Side-chain replacements in a minibinder for a CheW-like protein

The target was a CheW-like domain-containing protein from Enterobacteriaceae.

Target sequence: MTHKLNLSAVRITLGRQRFYIPATQVQRCSLVDYETDGIGRFSHWLGLPAEPEQDLHLHLIVPASGVQQGWYLWGKLENVILTQSDIYPLPDLLTQCCQLPALRALVWDESIVPLLSWAR

Starting binder sequence: MKELLDEFMKFVKKNFGDDQFAYYVVAQIYRSIKKVLKKNPDKEDELKEFLKKFIEKLKEKAQ

Computed backbone of the complex, before any changes:
Amino acid sequence: MTHKLNLSAVRITLGRQRFYIPATQVQRCSLVDYETDGIGRFSHWLGLPAEPEQDLHLHLIVPASGVQQGWYLWGKLENVILTQSDIYPLPDLLTQCCQLPALRALVWDESIVPLLSWAR
Amino acid sequence: MKELLDEFMKFVKKNFGDDQFAYYVVAQIYRSIKKVLKKNPDKEDELKEFLKKFIEKLKEKAQ
């Protein structure tokens, strides 16, 4: 039996929007009670509408890069393992011009879901 | 390239037409392809090959 390569990732769900981030690019995910000044929302960084604050939990996600403090998000975070055959890398030529920041690949997960990677 | 992009957008509508976010993501890639071709017309064949392979892979998954 040949083993397929797998990628550990964090699945972020913001209402009807879903994203994957390689787990190696996330230093920490924390549940927090409130937002503090100086740290923005993940949806705002992505250029997307703010998610509703309904029955959701507030998270702080901290990138492994150490260059920035992270982002707040109202949503769901799940640790998942992605199969390499479901990941479709985009050429760098395309990702350099894309409005969706950090887009690097698309993932097949019942639909097309963006994979974001903010560090090389 | 236009025919291939039209095929791609039709495939996306057919297979997940009610997923507005997936459509938005695909639309960003469409716009990126147009921007790249405007600056780099010599890259058209490379982008066509990528898109053909990508559509083929998605069709396999959608079955």

All structures and binding changes described here were predicted by computation rather than measured.

The first trial, F54K/L58F, altered the binder's third helix, where F54 lay against target Y88 and L106, and L58 against target W108 and I112. The change was predicted to be neutral for binding, so the starting design remained the parent sequence, the best so far and the basis for the next trial. K54 kept only Y88, while F58 spanned Y88, L106, W108 and I112. The new ring may have made up for the one removed.

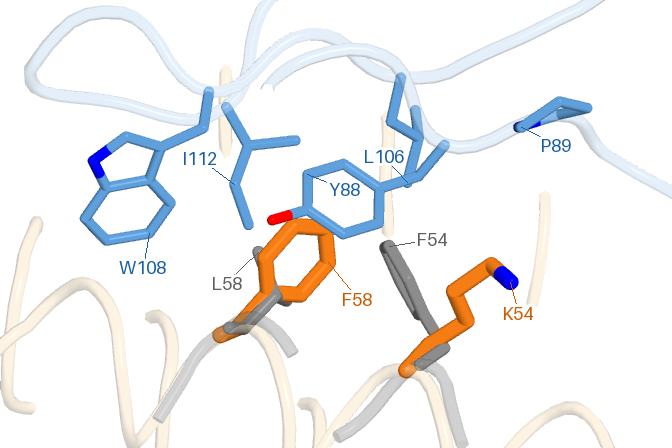
F54K/L58F near target Y88, L106, W108 and I112, with old side chains gray, new ones orange and target residues blue. These views use one predicted model apiece and draw its polar contacts as dashes; the text follows the consensus of the predictions, so the two can differ.

In the same helix, F50H/L58R replaced the phenylalanine covering target L90, P91 and L94 and the leucine beside target W108 and I112. With the pair in place, the modelled binder bound far worse and was set aside. H50 retained only P91, and R58 only W108. Polar side chains probably covered these nonpolar patches poorly, though the loss could not be assigned to either alone.

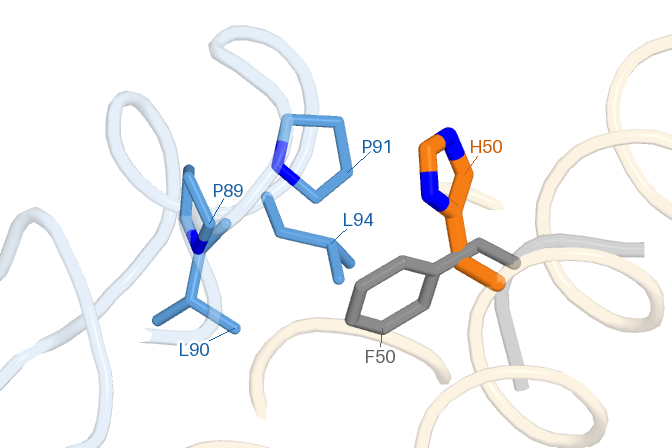
F50H beside target L90, P91 and L94.

I29H/L58F combined the phenylalanine at 58 with a replacement of second-helix I29, which rested on target L90 and L106. In the prediction, this binder fell far below the parent sequence. No reliable bound arrangement emerged, so its contacts could not be read. Burying a polar histidine among leucines was a plausible cause, since F58 had been tolerated earlier, albeit with a different partner.

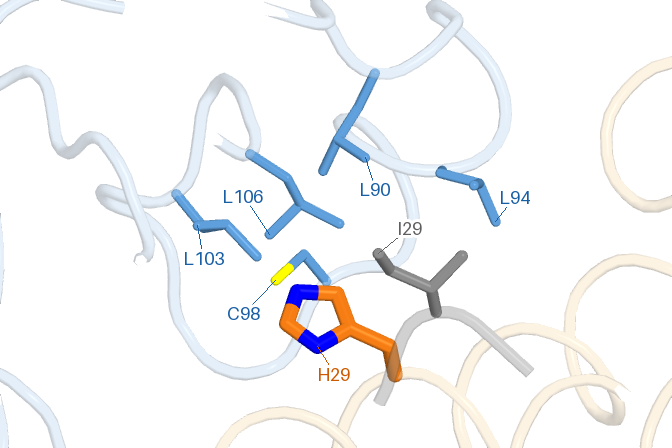
I29H among target L90, L94 and L106.

F21K/A22K lay early in the second helix. Binder F21 met target Q17, F19, L48 and P114, whereas A22 just grazed target S111 and I112. The result was a poorer predicted binder than the parent sequence. K21 only brushed Q17, and K22 found no stable partner. Binder D19 also lost its hydrogen bond to target S111, and I29 its contact with target L106. Losing the broad aromatic contact probably mattered, although the second lysine may have contributed.

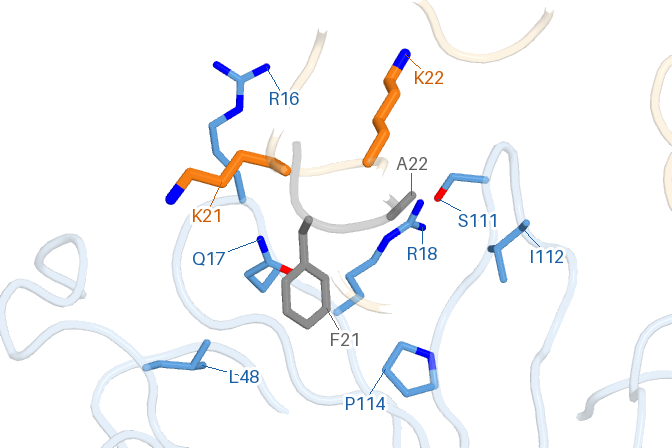
F21K/A22K near target Q17, L48, S111, I112 and P114.

F16Y added a hydroxyl to a binder loop residue that leaned on target W108 and I112. The replacement was computed to leave binding about the same and was not kept. Y16 held both contacts, and binder A22 and V26 settled against target I112. Either aromatic ring seemed to serve here.

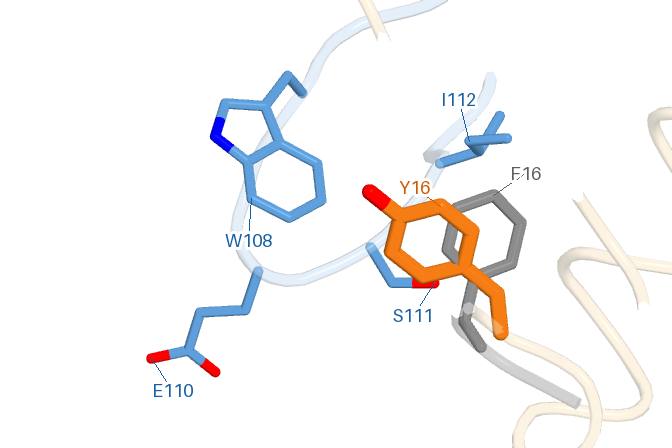
F16Y beside target W108 and I112.

R31T shortened a second-helix arginine that only skimmed target Q99. With threonine in place, the binder was expected to bind about as well as before. T31 made no lasting contact with the target, suggesting that the arginine had contributed little.

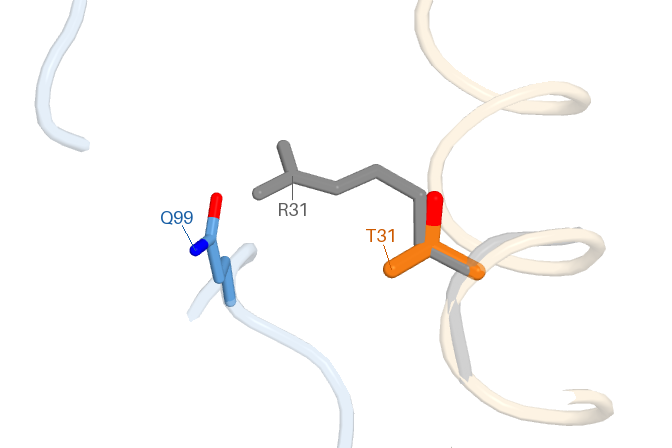
R31T near target Q99.

K43Y replaced a third-helix lysine lying along target L93. The variant appeared to match the parent sequence in predicted binding. Y43 still met L93, as binder L47 now did, and binder D18 gained a backbone hydrogen bond to target R16, but V36 lost target C97. A ring apparently served L93 no better than the hydrocarbon stem of lysine.

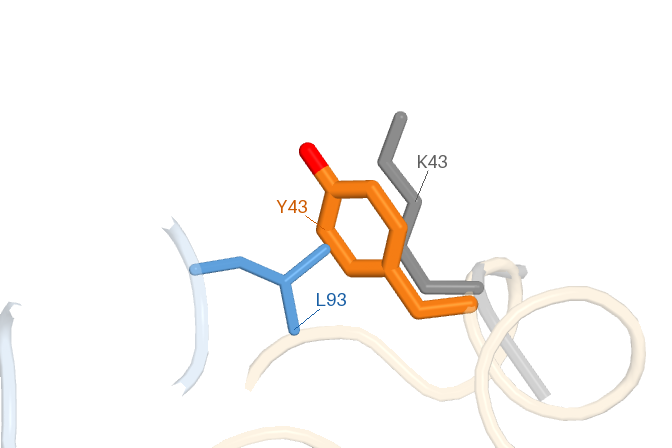
K43Y beside target L93.

R31D reversed the charge of the arginine at the fringe of target Q99. The predicted binder was on par with the parent sequence, which stayed unchanged. Like threonine, aspartate formed no persistent target contact. With positive, neutral and negative side chains faring alike, charge seemed unimportant here.

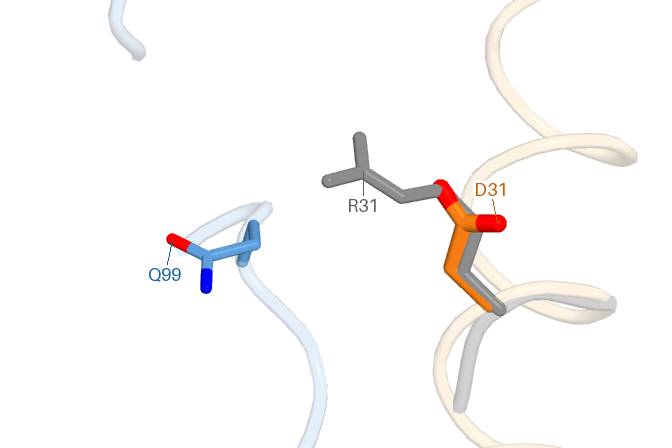
R31D near target Q99.

F54I exchanged the third-helix ring against target Y88 and L106 for a smaller, branched side chain. The change was predicted to help binding, and the variant became the parent sequence. I54 kept both partners, while binder A22 and V26 came against target I112. A compact nonpolar residue may have let the helices seat better. The same I112 contacts had appeared with F16Y to no benefit, however, so they did not explain the gain by themselves.

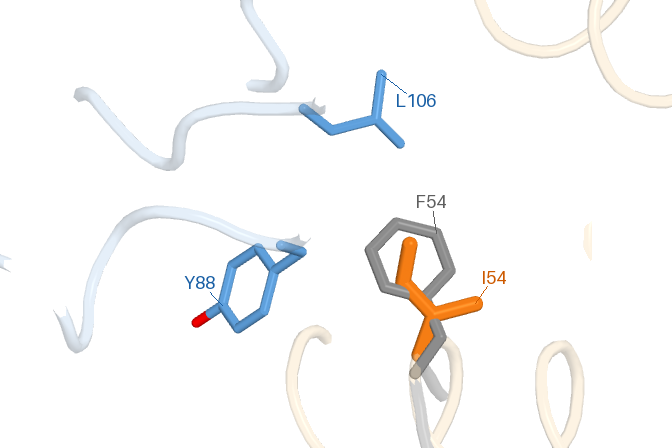
F54I beside target Y88 and L106.

One helical turn along, K57R replaced a lysine resting on target Y88. With arginine in place, the modelled binder held the target about equally well, and the replacement was dropped. R57 kept Y88 and added a hydrogen bond to the backbone of target S85. Such a bond may gain little if it merely displaces water.

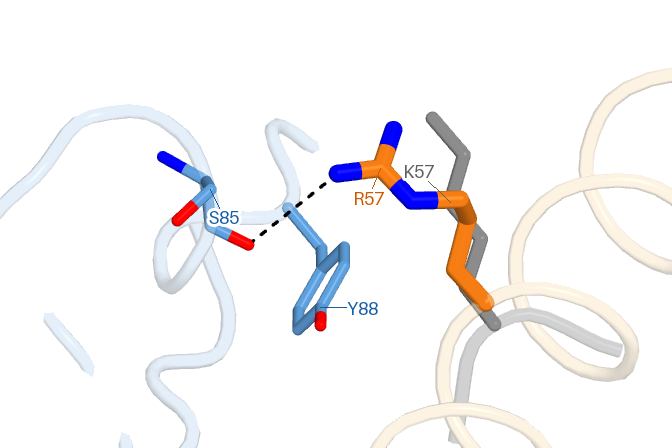
K57R near target S85 and Y88.

I33V/K35R altered the second helix, where I33 touched target L94 and K35 now made only glancing contact with target C97 and Q99. The variant was predicted to outbind the parent sequence and took its place, carrying F54I with it. V33 still met L94. R35 hydrogen-bonded to the backbone of C97 and to Q99, and also lay against Q99. Arginine's reach and multiple hydrogen-bond donors offered a likely explanation, but its effect was not separated from that of the smaller valine.

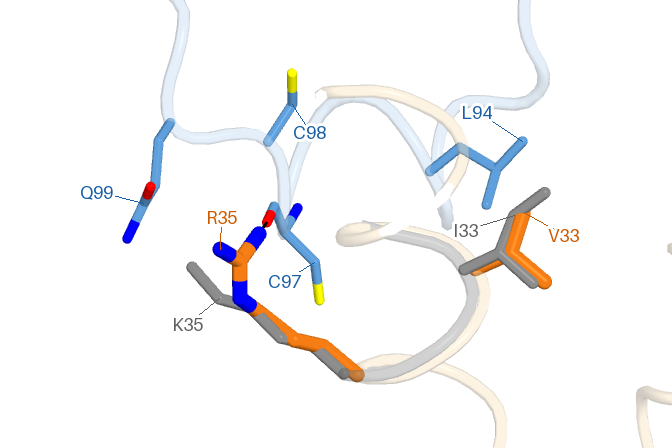
I33V/K35R near target L94, C97 and Q99.

K57R was then tried on this new parent sequence, in which the lysine still lay against target Y88. It gave a predicted binder on a level with that parent. R57 met Y88 without the earlier bond to S85. The long stem shared by lysine and arginine probably supplied what this site needed.

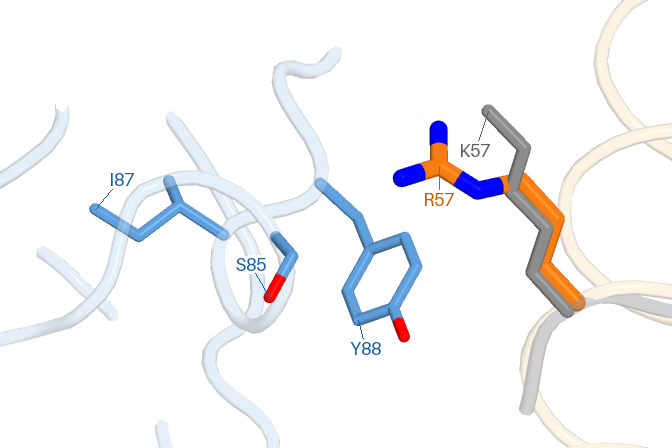
K57R near target S85, I87 and Y88.

Q28V/K57R paired that replacement beside target Y88 with one at second-helix Q28, which lightly touched target C98, Q99 and L100. The change was neutral for computed binding and was not adopted. V28 remained just as marginal, and R57 kept Y88. Binder S32 lost target C98, and R35 let go of target Q99, but binder R31 formed a hydrogen bond to Q99, perhaps in compensation.

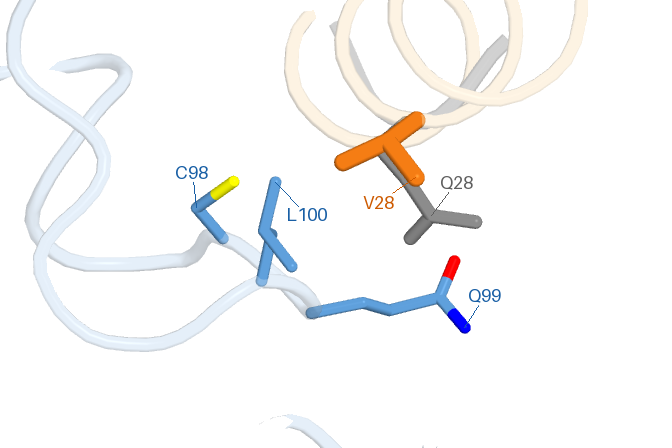
Q28V near target C98, Q99 and L100.

V36L/L47F enlarged second-helix V36, which met target L93, L94 and C97, and third-helix L47, which met target L94. With both in place, the binder was expected to bind far worse. L36 kept its partners, but F47 contacted target P91 instead of L94. Binder S32 lost its hydrogen bond to the L94 backbone, and R35 lost its hold on Q99. The combined bulk may have crowded this short target helix and displaced the nearby polar contacts.

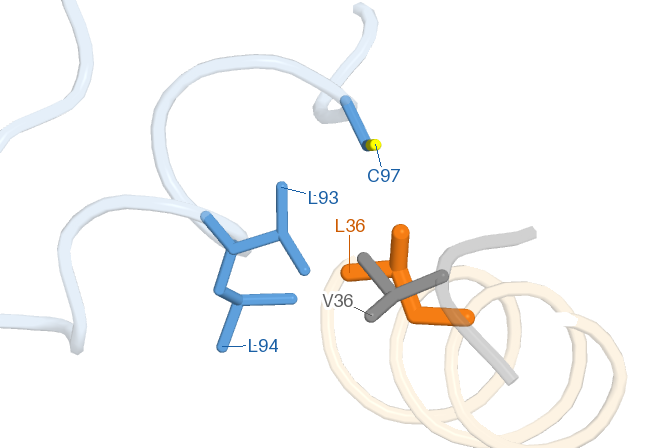
V36L beside target L93, L94 and C97.

F50L removed the third-helix ring over target L90, P91 and L94. In predicted binding the variant matched the parent sequence, which was retained. L50 met P91, L93 and L94, and binder I54 shifted from target Y88 to L90, among other rearrangements. Read alongside F50H/L58R, this suggested that nonpolar character mattered more at position 50 than an aromatic ring.

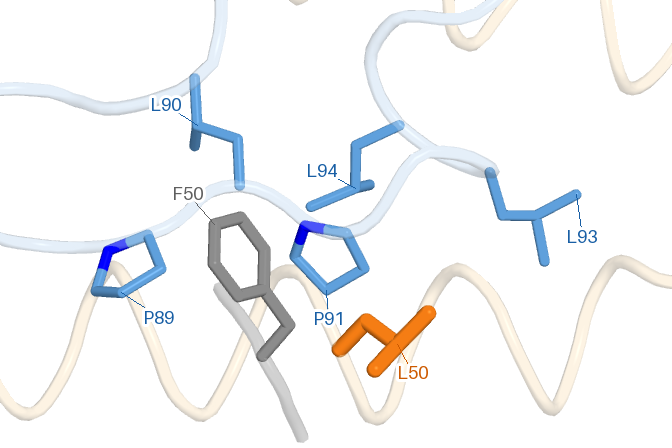
F50L among target L90, P91, L93 and L94.

F11Y added a hydroxyl to a first-helix residue with no regular target contact. It yielded a far poorer predicted binder than the parent sequence. Y11 also stayed clear of the target, yet binder S32 lost its bond to the target L94 backbone and its contact with C98, and R35 lost its bond to target Q99. The hydroxyl may have disturbed the packing of the binder's own helices, but no direct contact accounted for so large a fall.

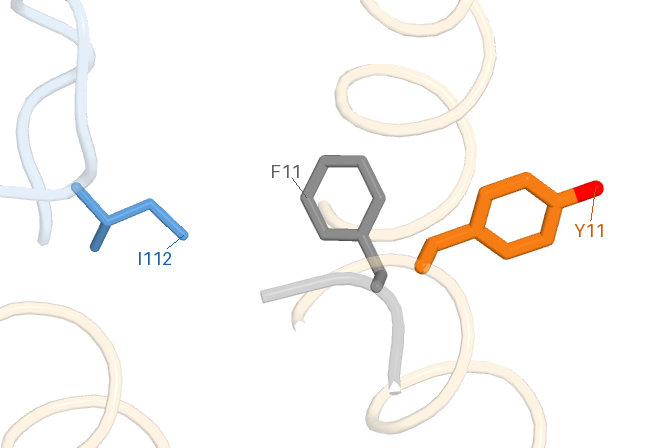
F11Y shown with target I112.

K61W replaced a lysine near the end of the third helix that formed a salt bridge with target D86 and lay against target W108. The replacement was predicted to make little difference to binding and was not kept. W61 contacted target D86, I87, Y88, L106 and W108 and hydrogen-bonded to the S85 backbone. The lost salt bridge, with the loss of binder F16's contact to target S111 and L58's to Y88, may have offset this wider coverage.

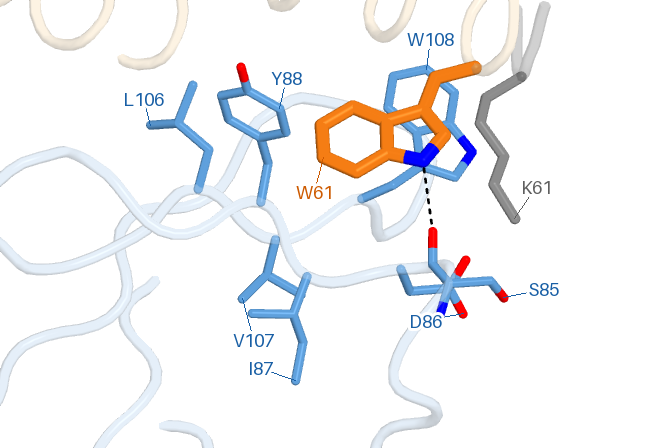
K61W near target S85, D86, Y88, L106 and W108.

The best design overall carried I33V/K35R/F54I. It had a confidently modelled interface and was predicted to bind better than the starting design.

Final binder sequence: MKELLDEFMKFVKKNFGDDQFAYYVVAQIYRSVKRVLKKNPDKEDELKEFLKKIIEKLKEKAQ

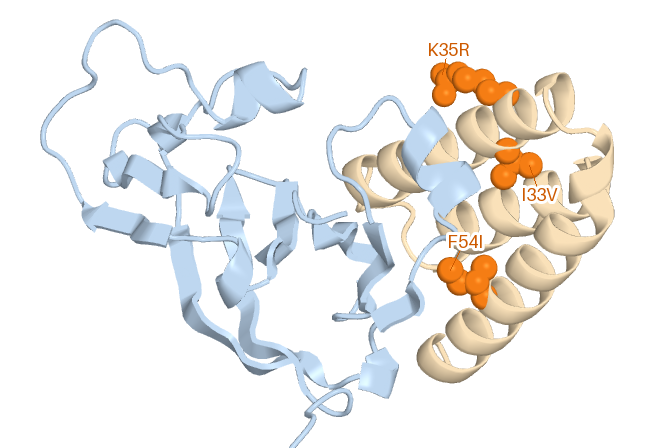
The final complex, with the target pale blue, the binder pale orange and the side chains that differ from the start as orange spheres.

For this target, the predictions favored a largely nonpolar face with well-fitted side chains. Binder F21 covered target Q17, F19, L48 and P114, while phenylalanine or tyrosine at 16 covered W108 and I112. Binder I29, I54 and L58 supplied aliphatic surface against target Y88, L90, L106 and I112, with isoleucine preferred to phenylalanine at 54. Around target P91, L93 and L94, the favored arrangement was valine at 33 and 36, leucine at 47, and phenylalanine or leucine at 50.

Polar contacts bordered this face. Binder D19 bonded to target S111, S32 to the L94 backbone, and R35, favored together with V33, to Q99 and the C97 backbone. Positions 28, 31, 43, 57 and 61 tolerated the alternatives tried, and extra contacts there brought no predicted gain. The predictions argued against the pairs that put polar or charged side chains at 21 and 22, at 29, or at 50 and 58, against enlarging 36 and 47 together, and against tyrosine at 11, even though that position made no stable contact with the target.